Engineer: The target is an iron dependent repressor metal binding and dimerisation domain-containing protein from Thermoplasmatales.

Target sequence: MNNLKLLTKKERDCLITIGDHEVDEFPLRLIDLSDMLNVRPPTTLNLIKRLEGKKLVLHVKGMIHLTNKGKSFYHEIEENHRIIETLMVTYGMNIDRACLISEQIDYLVDHDSIDTMFLKLGKPGKCPHGRTIEQIHD

Starting nanobody, numbered sequentially: QVQLQESGGGLVQAGGSLRLSCAASGTTSSIQIMGWYRQAPGKERELVAGITSGGSARYADSVKSRFTISRDNAKNTVYLQMNSLKPEDTAVYYCAALVSSDGPQRYWGQGTQVTVSS

Co-folded model of the target and the binder:
């Protein structure tokens, strides 16, 4: 289990953005990441240095990559996001609003609370966007 | 939902050129990267080239300096200029669009055959 609460919101967003593109074999340069996060390069560099200090990313040869620990954080946040979003939509929230709210808290909800939500939802296989939910703590 | 339509494939002699096009339609505002993958018979699909909405491009080493990717954001269209083609470039080329909503989701075109004869 990962201590996701070590992340700030901006660090969570940065980590997710890096991971989305690394899984797709398109690693990002600093300028690409800055553009995608809609922040200036010095801000992005500070985020990268903080994530490097937490051993979640590497900045090598101008490219930014997840470490193995970073990949573990990325996958856990994504699964949490999908479970939280599914819960909100199940109880009547609009899908776009549920996604937006889940982004704010998916790194903050502890593993046991996520497991409880997943079980009470009936162990859903997919989120409202059709993405697979794989509970990595089984 | 995103739909992708490729065009421009065909048969060409070694040393020749082709230009592939891929037009995206549907919910295109969330597309962050468009690109080209290829799959030769008996091989795994591989990234050929990708381009961000900001214009940053990446290339597989095997196609560097020979292929150029470009993007017209107004038309949601990506182009792949393929020069100095070699028989080993023979493959089905697939357009792809990456959308980041609830994690990465990739949409694919139907593919277009590129055949390079000696």
């Amino acid at each position: 289990m990962n201590n996701l609460k070590l992340l700030t919101k901006k660090e969570r967003d940065c980590l997710i953005t890096i991971g989305d593109h690394e899984v797709d074999e398109f690693p990002l340069r600093l300028i690409d990441l800055s553009d995608m996060l809609n922040v200036r390069p010095p801000t992005t560099l500070n985020l990268i240095k903080r994530l490097e200090g937490k051993k979640l990313v590497l900045h090598v040869k101008g490219m930014i990559h997840l470490t193995n620990k970073g990949k573990s954080f990325y996958h856990e946040i994504e699964e949490n996001h999908r479970i939280i979003e599914t819960l909100m939509v199940t109880y009547g929230m609009n899908i776009d609003r549920a996604c937006l709210i889940s982004e704010q808290i998916d790194y903050l909800v502890d593993h046991d609370s996520i497991d409880t939500m997943f079980l009470k939802l009936g162990k859903p296989g997919k989120c409202p966007h059709g993405r697979t939910i794989e509970q990595i703590h089984d | 939902q995103v739909q992708l339509q490729e065009s421009g494939g065909g048969l060409v002699q070694a040393g020749g050129s082709l230009r592939l096009s891929c037009a995206a339609s549907g919910t295109t505002s969330s597309i962050q990267i468009m690109g080209w993958y290829r799959q030769a018979p008996g091989k795994e699909r591989e990234l050929v080239a990708g381009i961000t909405s900001g214009g940053s491009a990446r290339y597989a080493d095997s196609v560097k300096s020979r292929f150029t990717i470009s993007r017209d954001n107004a038309k949601n269209t990506v182009y792949l200029q393929m020069n100095s083609l070699k028989p080993e470039d023979t493959a089905v080329y697939y357009c792809a669009a990456l959308v980041s909503s609830d994690g990465p989701q990739r949409y694919w075109g139907q593919g277009t055959q590129v055949t390079v004869s000696s």

Analyst: All structures and binding outcomes here are computer predictions rather than measurements.

Engineer: What does Arg106Tyr do in the binder's CDR3?

Analyst: It is predicted to bind far worse than the starting design, which remains our template. Arg106 forms a salt bridge with target Asp24, and with tyrosine the binder cannot be placed reliably. Losing a positive charge beside that acid is a plausible cause.

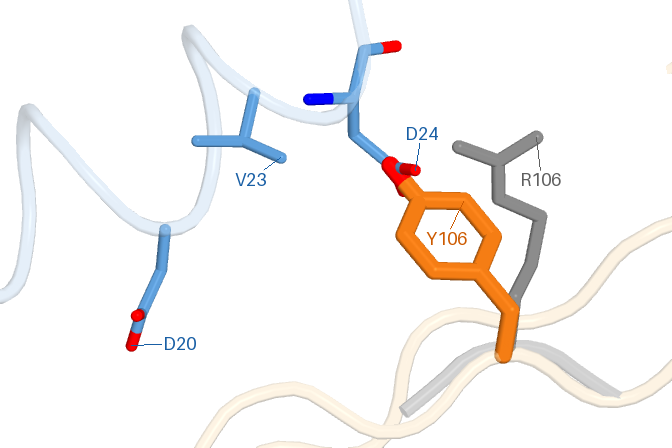
Arg106Tyr laid onto the template's pose near target Asp20, Val23 and Asp24, with the old side chain gray, the new one orange and target residues blue. Here and below, any dashes link polar atoms that lie close in one sampled model; some don't hold up in repeat predictions, and the text doesn't count them.

Engineer: And Pro104Phe, in the same loop?

Analyst: The calculation strongly disfavors it. Pro104 rests against target Asp20, and its backbone hydrogen-bonds to target Arg131. The variant has no dependable pose, so I can only infer that the loop needs proline's rigidity or compact shape.

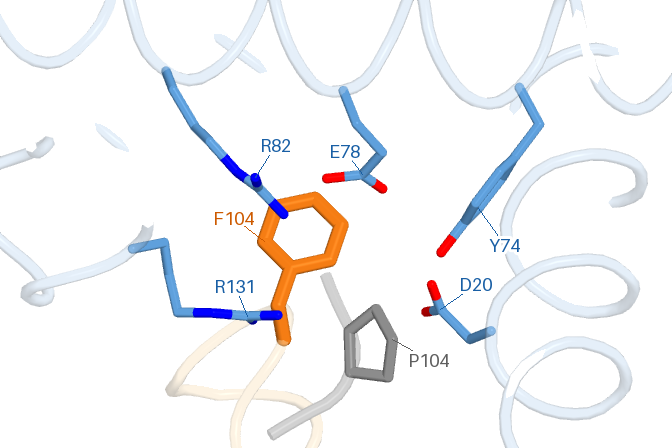
Pro104Phe laid onto the template's pose near target Asp20, Tyr74 and Arg131.

Engineer: What about a smaller residue there, Pro104Thr?

Analyst: That is also predicted to be very harmful, leaving the binding arrangement uncertain. Threonine is close to proline in size, so bulk alone seems insufficient as an explanation. Proline's ring restrains the backbone, which may hold the loop against target Asp20.

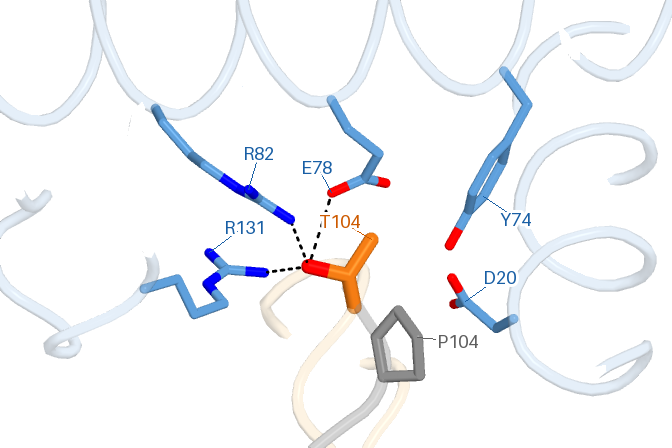
Pro104Thr beside target Asp20, Tyr74 and Arg131.

Engineer: How does Arg58Asn fare in CDR2?

Analyst: It is predicted to be neutral, and the template keeps arginine. Asparagine still touches target Phe26, but gives up both the salt bridge to target Asp32 and a like-charge approach to target Arg29. The lost attraction and relieved repulsion may roughly cancel.

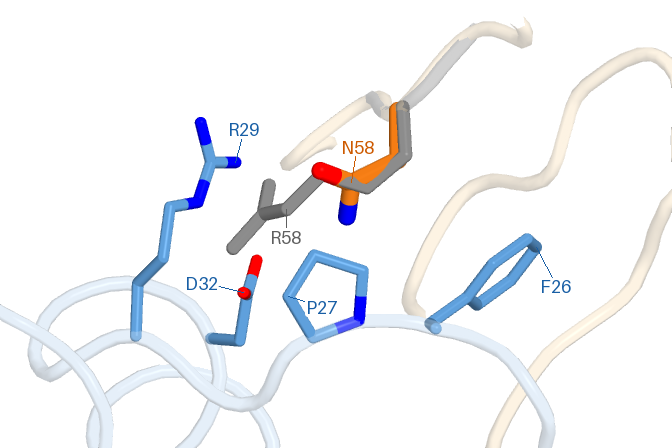
Arg58Asn, with the old binder laid onto the new pose, near target Phe26, Arg29 and Asp32.

Engineer: Back in CDR3, what about Asp102Ser?

Analyst: This variant is expected to be a much stronger binder and becomes the template. Aspartate hydrogen-bonds to target His81 and His129, but sits near the negative charge of target Glu85. Serine keeps the histidine bonds, adds one to Glu85 and gains a backbone hydrogen bond with target Arg82. A small hydroxyl side chain probably turns repulsion into a useful polar contact.

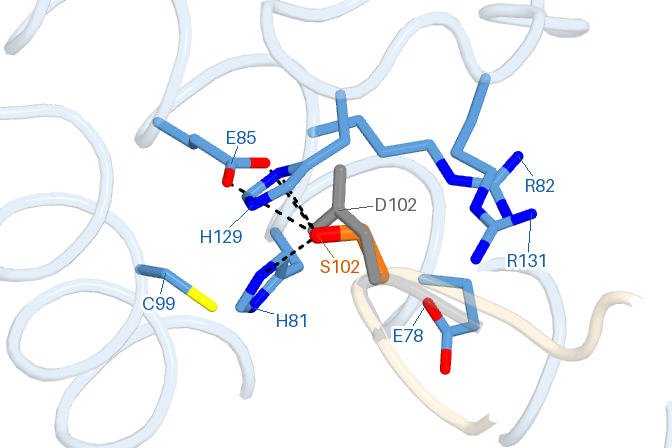
Asp102Ser among target His81, Arg82, Glu85 and His129.

Engineer: With Ser102 carried forward, what does neighboring Gly103Tyr do?

Analyst: It is predicted to be highly deleterious. The backbone of Gly103 hydrogen-bonds to target Glu78 and Arg131, whereas the variant yields no trustworthy complex. Such a close backbone approach may leave no room for a ring.

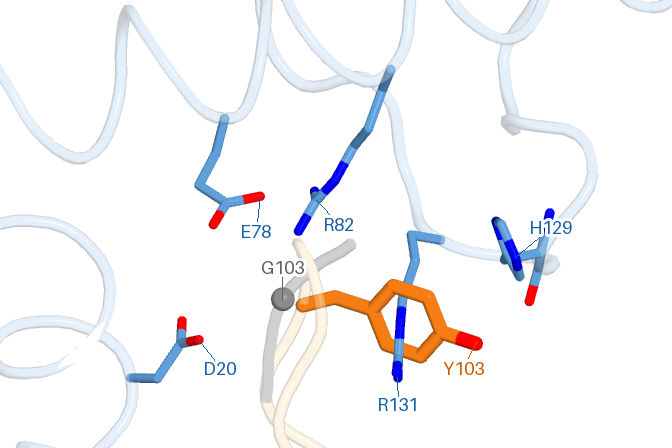
Gly103Tyr laid onto the template's pose near target Glu78, Arg82 and Arg131.

Engineer: And Ser102Thr, which adds a methyl group?

Analyst: Predicted binding is far worse. Threonine leans against target His81 but loses serine's hydrogen bonds to target His81, Arg82, Glu85 and His129. Having a hydroxyl is apparently not enough, and the branch may keep it from pointing toward its partners.

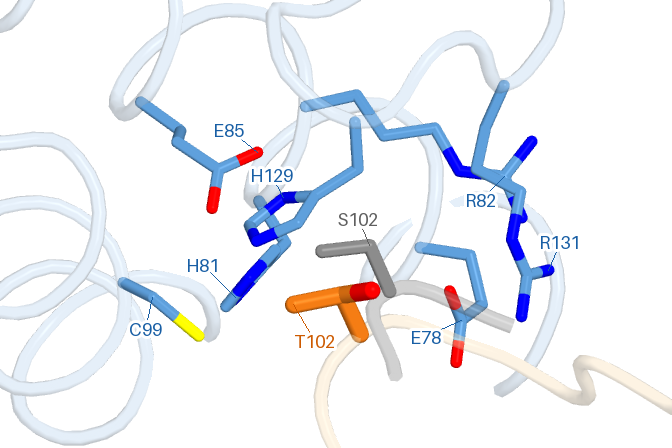
Ser102Thr among target His81, Arg82, Glu85 and His129.

Engineer: What happens with Gly103Asp?

Analyst: It is heavily disfavored by the calculation, and no convincing pose emerges. Aspartate might repel target Glu78, a partner of the glycine backbone. Since uncharged tyrosine also fares badly, a need for glycine's small size or unusual backbone angles fits both replacements better.

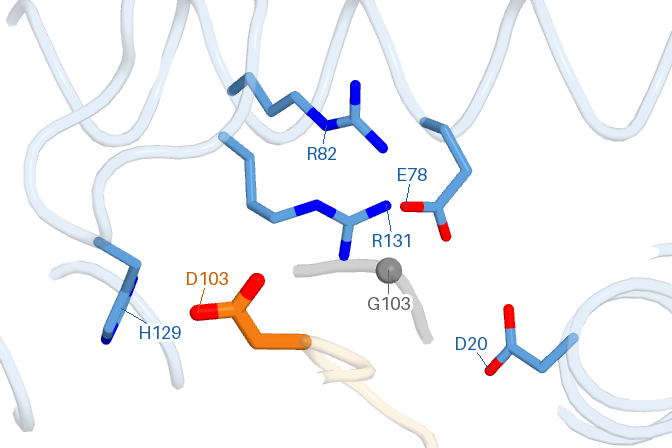
Gly103Asp near target Asp20, Glu78 and Arg131.

Engineer: How about Pro104Leu on this template?

Analyst: It is expected to be a much weaker binder. Here proline lies against target Asp20 and Val23. Leucine touches target Asp20 and His21 and makes a backbone hydrogen bond with target Arg131, but the binder shifts, and its Thr52 loses contact with target Asp32 and Asp35. This again suggests that proline shapes the loop.

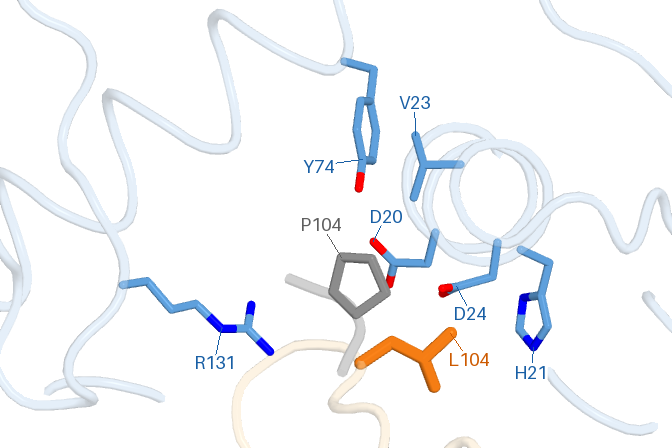
Pro104Leu near target Asp20, His21, Val23 and Arg131.

Engineer: What does Arg58Tyr do in CDR2?

Analyst: This replacement is predicted to be very harmful. In the current template, Arg58 forms salt bridges with target Asp24 and Asp32, hydrogen-bonds to target His21 and touches target Phe26. With tyrosine, the binder's placement is unresolved. Asparagine is tolerated in the starting design, so either the rigid ring fits poorly or arginine matters more in this template.

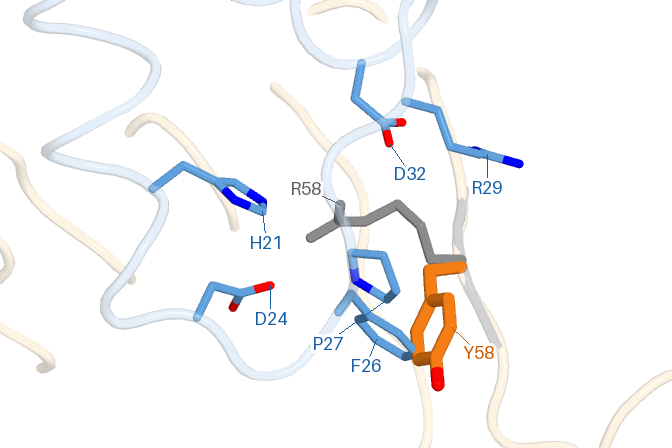
Arg58Tyr laid onto the template's pose near target His21, Asp24, Phe26 and Asp32.

Engineer: And Gly54His, also in CDR2?

Analyst: The variant is predicted to bind much worse. Glycine only grazes target Asp35, while histidine settles against target Ile31 and Asp35. Meanwhile, binder Thr52 trades target Asp35 and Met36 for Asp32 and Phe26, and binder Leu47 leaves Phe26. The added bulk may displace a better arrangement.

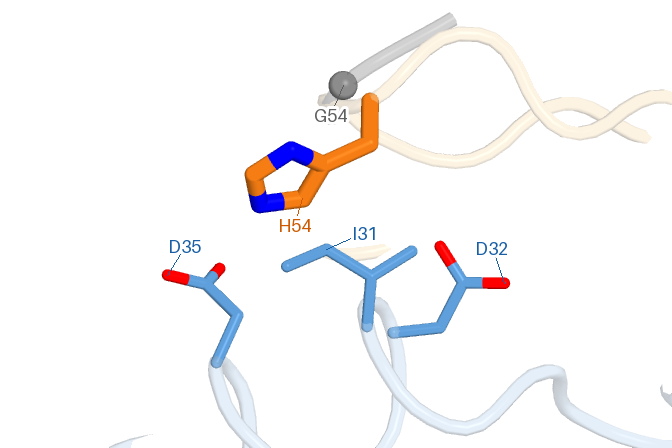
Gly54His, with the old binder laid onto the new pose, near target Ile31, Asp32 and Asp35.

Engineer: In CDR1, what about Ile33Ser?

Analyst: The calculation disfavors it by a wide margin. Isoleucine sits against target Met36, whereas serine only brushes target His21 and Asp24. A short polar side chain probably cannot replace that hydrophobic contact.

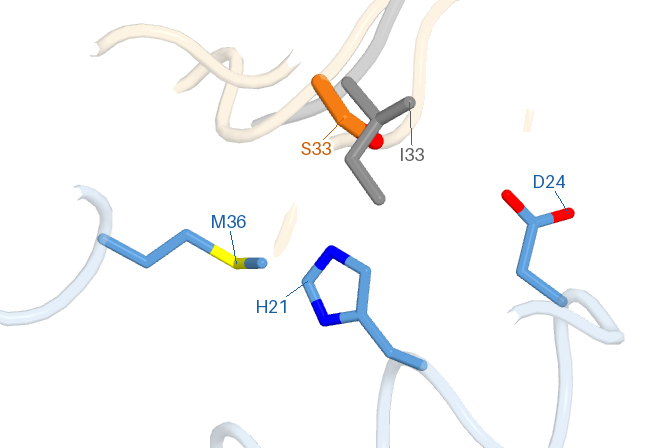
Ile33Ser near target His21, Asp24 and Met36.

Engineer: How does Ser56Tyr fare in CDR2?

Analyst: It is predicted to be strongly deleterious. Serine hydrogen-bonds to target Arg29 and Asp32, with a backbone bond to target Asp35. Tyrosine exchanges these for packing against target Ile31 and Asp35. Its hydroxyl likely reaches too far to serve the same charged partners.

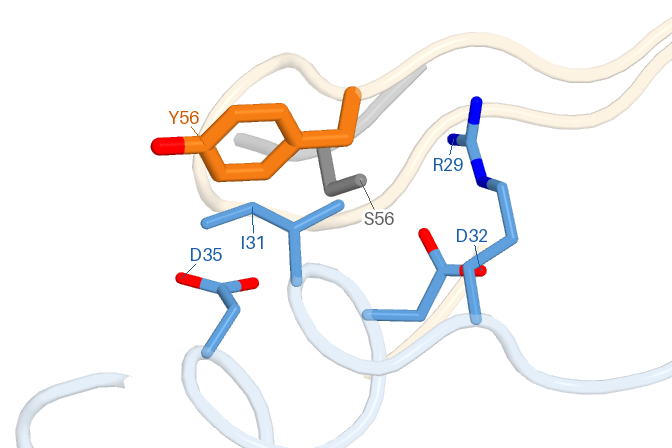
Ser56Tyr near target Arg29, Ile31, Asp32 and Asp35.

Engineer: What about Gln32Pro in CDR1?

Analyst: A far weaker binder is expected. Both residues touch target Met36, but with proline the pose moves, and binder Thr52 loses its contacts with target Asp35 and Met36. Proline's backbone restraint may bend this loop unfavorably.

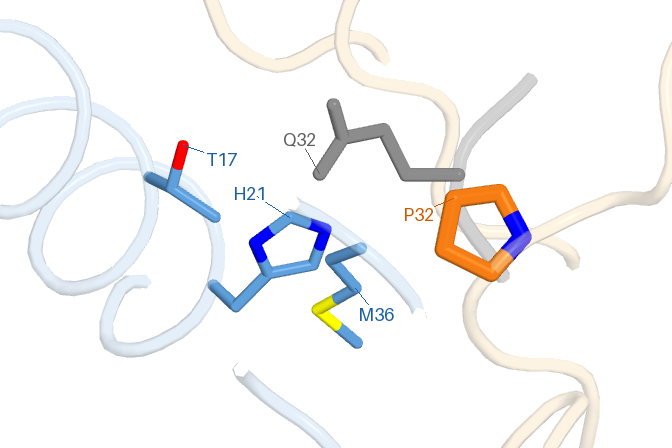
Gln32Pro near target Thr17, His21 and Met36.

Engineer: And Ser101Asp in CDR3?

Analyst: It is predicted to bind far worse. Aspartate keeps the backbone hydrogen bond to target Arg131 and adds contact with target His129, so the local contacts do not explain the result. Farther away, binder Arg58 loses its bond to target His21 and approaches the positive charge of target Arg29, which may contribute.

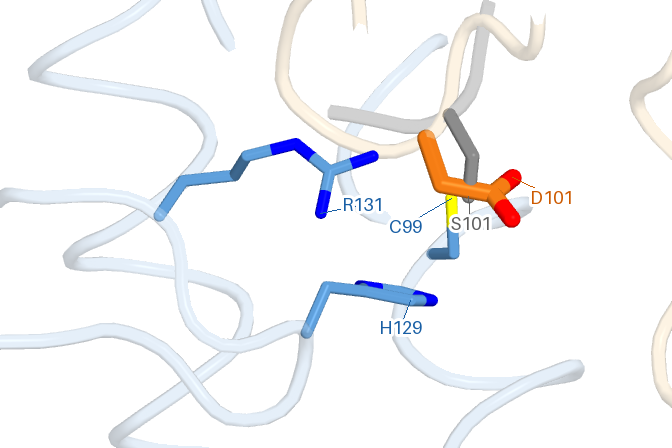
Ser101Asp near target Cys99, His129 and Arg131.

Engineer: What does Pro104Val do?

Analyst: Valine is predicted to be very harmful as well. Proline's fit against target Asp20 and Val23 gives way to an uncertain pose. Even a compact hydrophobic substitute falls short, consistent with the ring itself mattering.

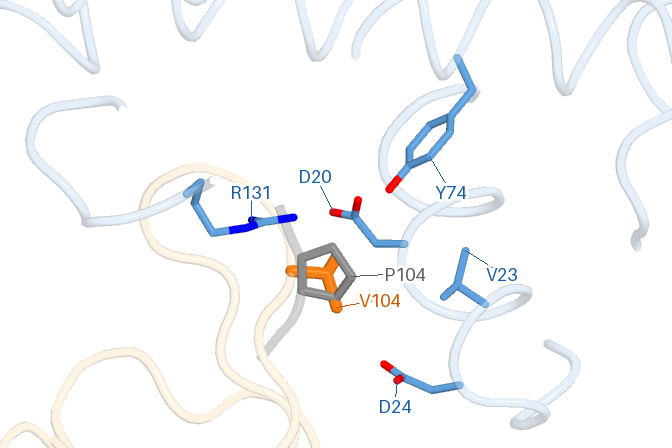
Pro104Val near target Asp20, Val23 and Tyr74.

Engineer: How about Gln32Leu in CDR1?

Analyst: It is predicted to be beneficial and becomes the template. Glutamine rests on target Met36, while leucine only skims target Asp20 and Met36, and neighboring binder Ile33 gains contact with target Asp24. These contacts do not clearly explain the gain. Leucine may help the loop settle without the restraint that proline imposes.

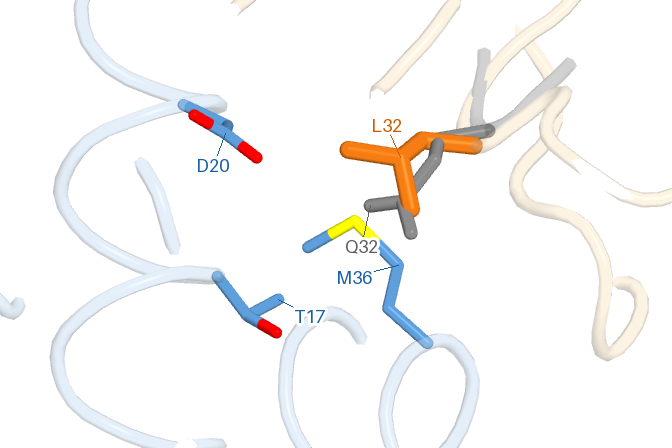
Gln32Leu near target Thr17, Asp20 and Met36.

Engineer: Which design is best overall?

Analyst: Asp102Ser+Gln32Leu, which is predicted to bind far better than the start, although its modelled interface is only moderately confident.

Its sequence is: QVQLQESGGGLVQAGGSLRLSCAASGTTSSILIMGWYRQAPGKERELVAGITSGGSARYADSVKSRFTISRDNAKNTVYLQMNSLKPEDTAVYYCAALVSSSGPQRYWGQGTQVTVSS

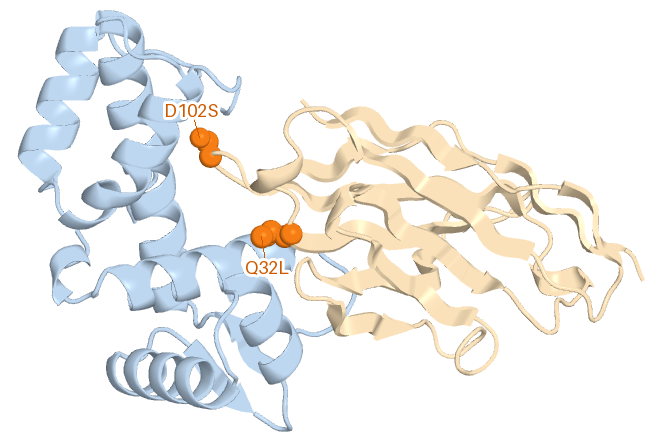
The final complex, with the target pale blue, the binder pale orange and the side chains of Asp102Ser+Gln32Leu as orange spheres.

Engineer: What does this target want from a binder?

Analyst: The predictions favor a closely fitted CDR3. Binder position 102 does best with serine, small and uncharged, bonding to target His81, Glu85 and His129. Beside it, they favor Ser101 near target Arg131, Gly103 against target Glu78, and Pro104 on target Asp20 and Val23. Binder Arg106, which ends up bonded to the backbone of target Val23, is preferred over tyrosine.

In CDR2, the small hydroxyl residues Thr52 and Ser56 meet the target's acidic Asp32 and Asp35. Binder Arg58 pairs with target Asp24 and Asp32, though asparagine does about as well in the starting design. In CDR1, the predictions favor hydrophobic Leu32 and Ile33 near target Met36.

They argue against aromatic rings at binder positions 54, 56, 58, 103, 104 and 106, aspartate at 101 through 103, threonine at 102, serine at 33, proline at 32, and giving up the proline at 104.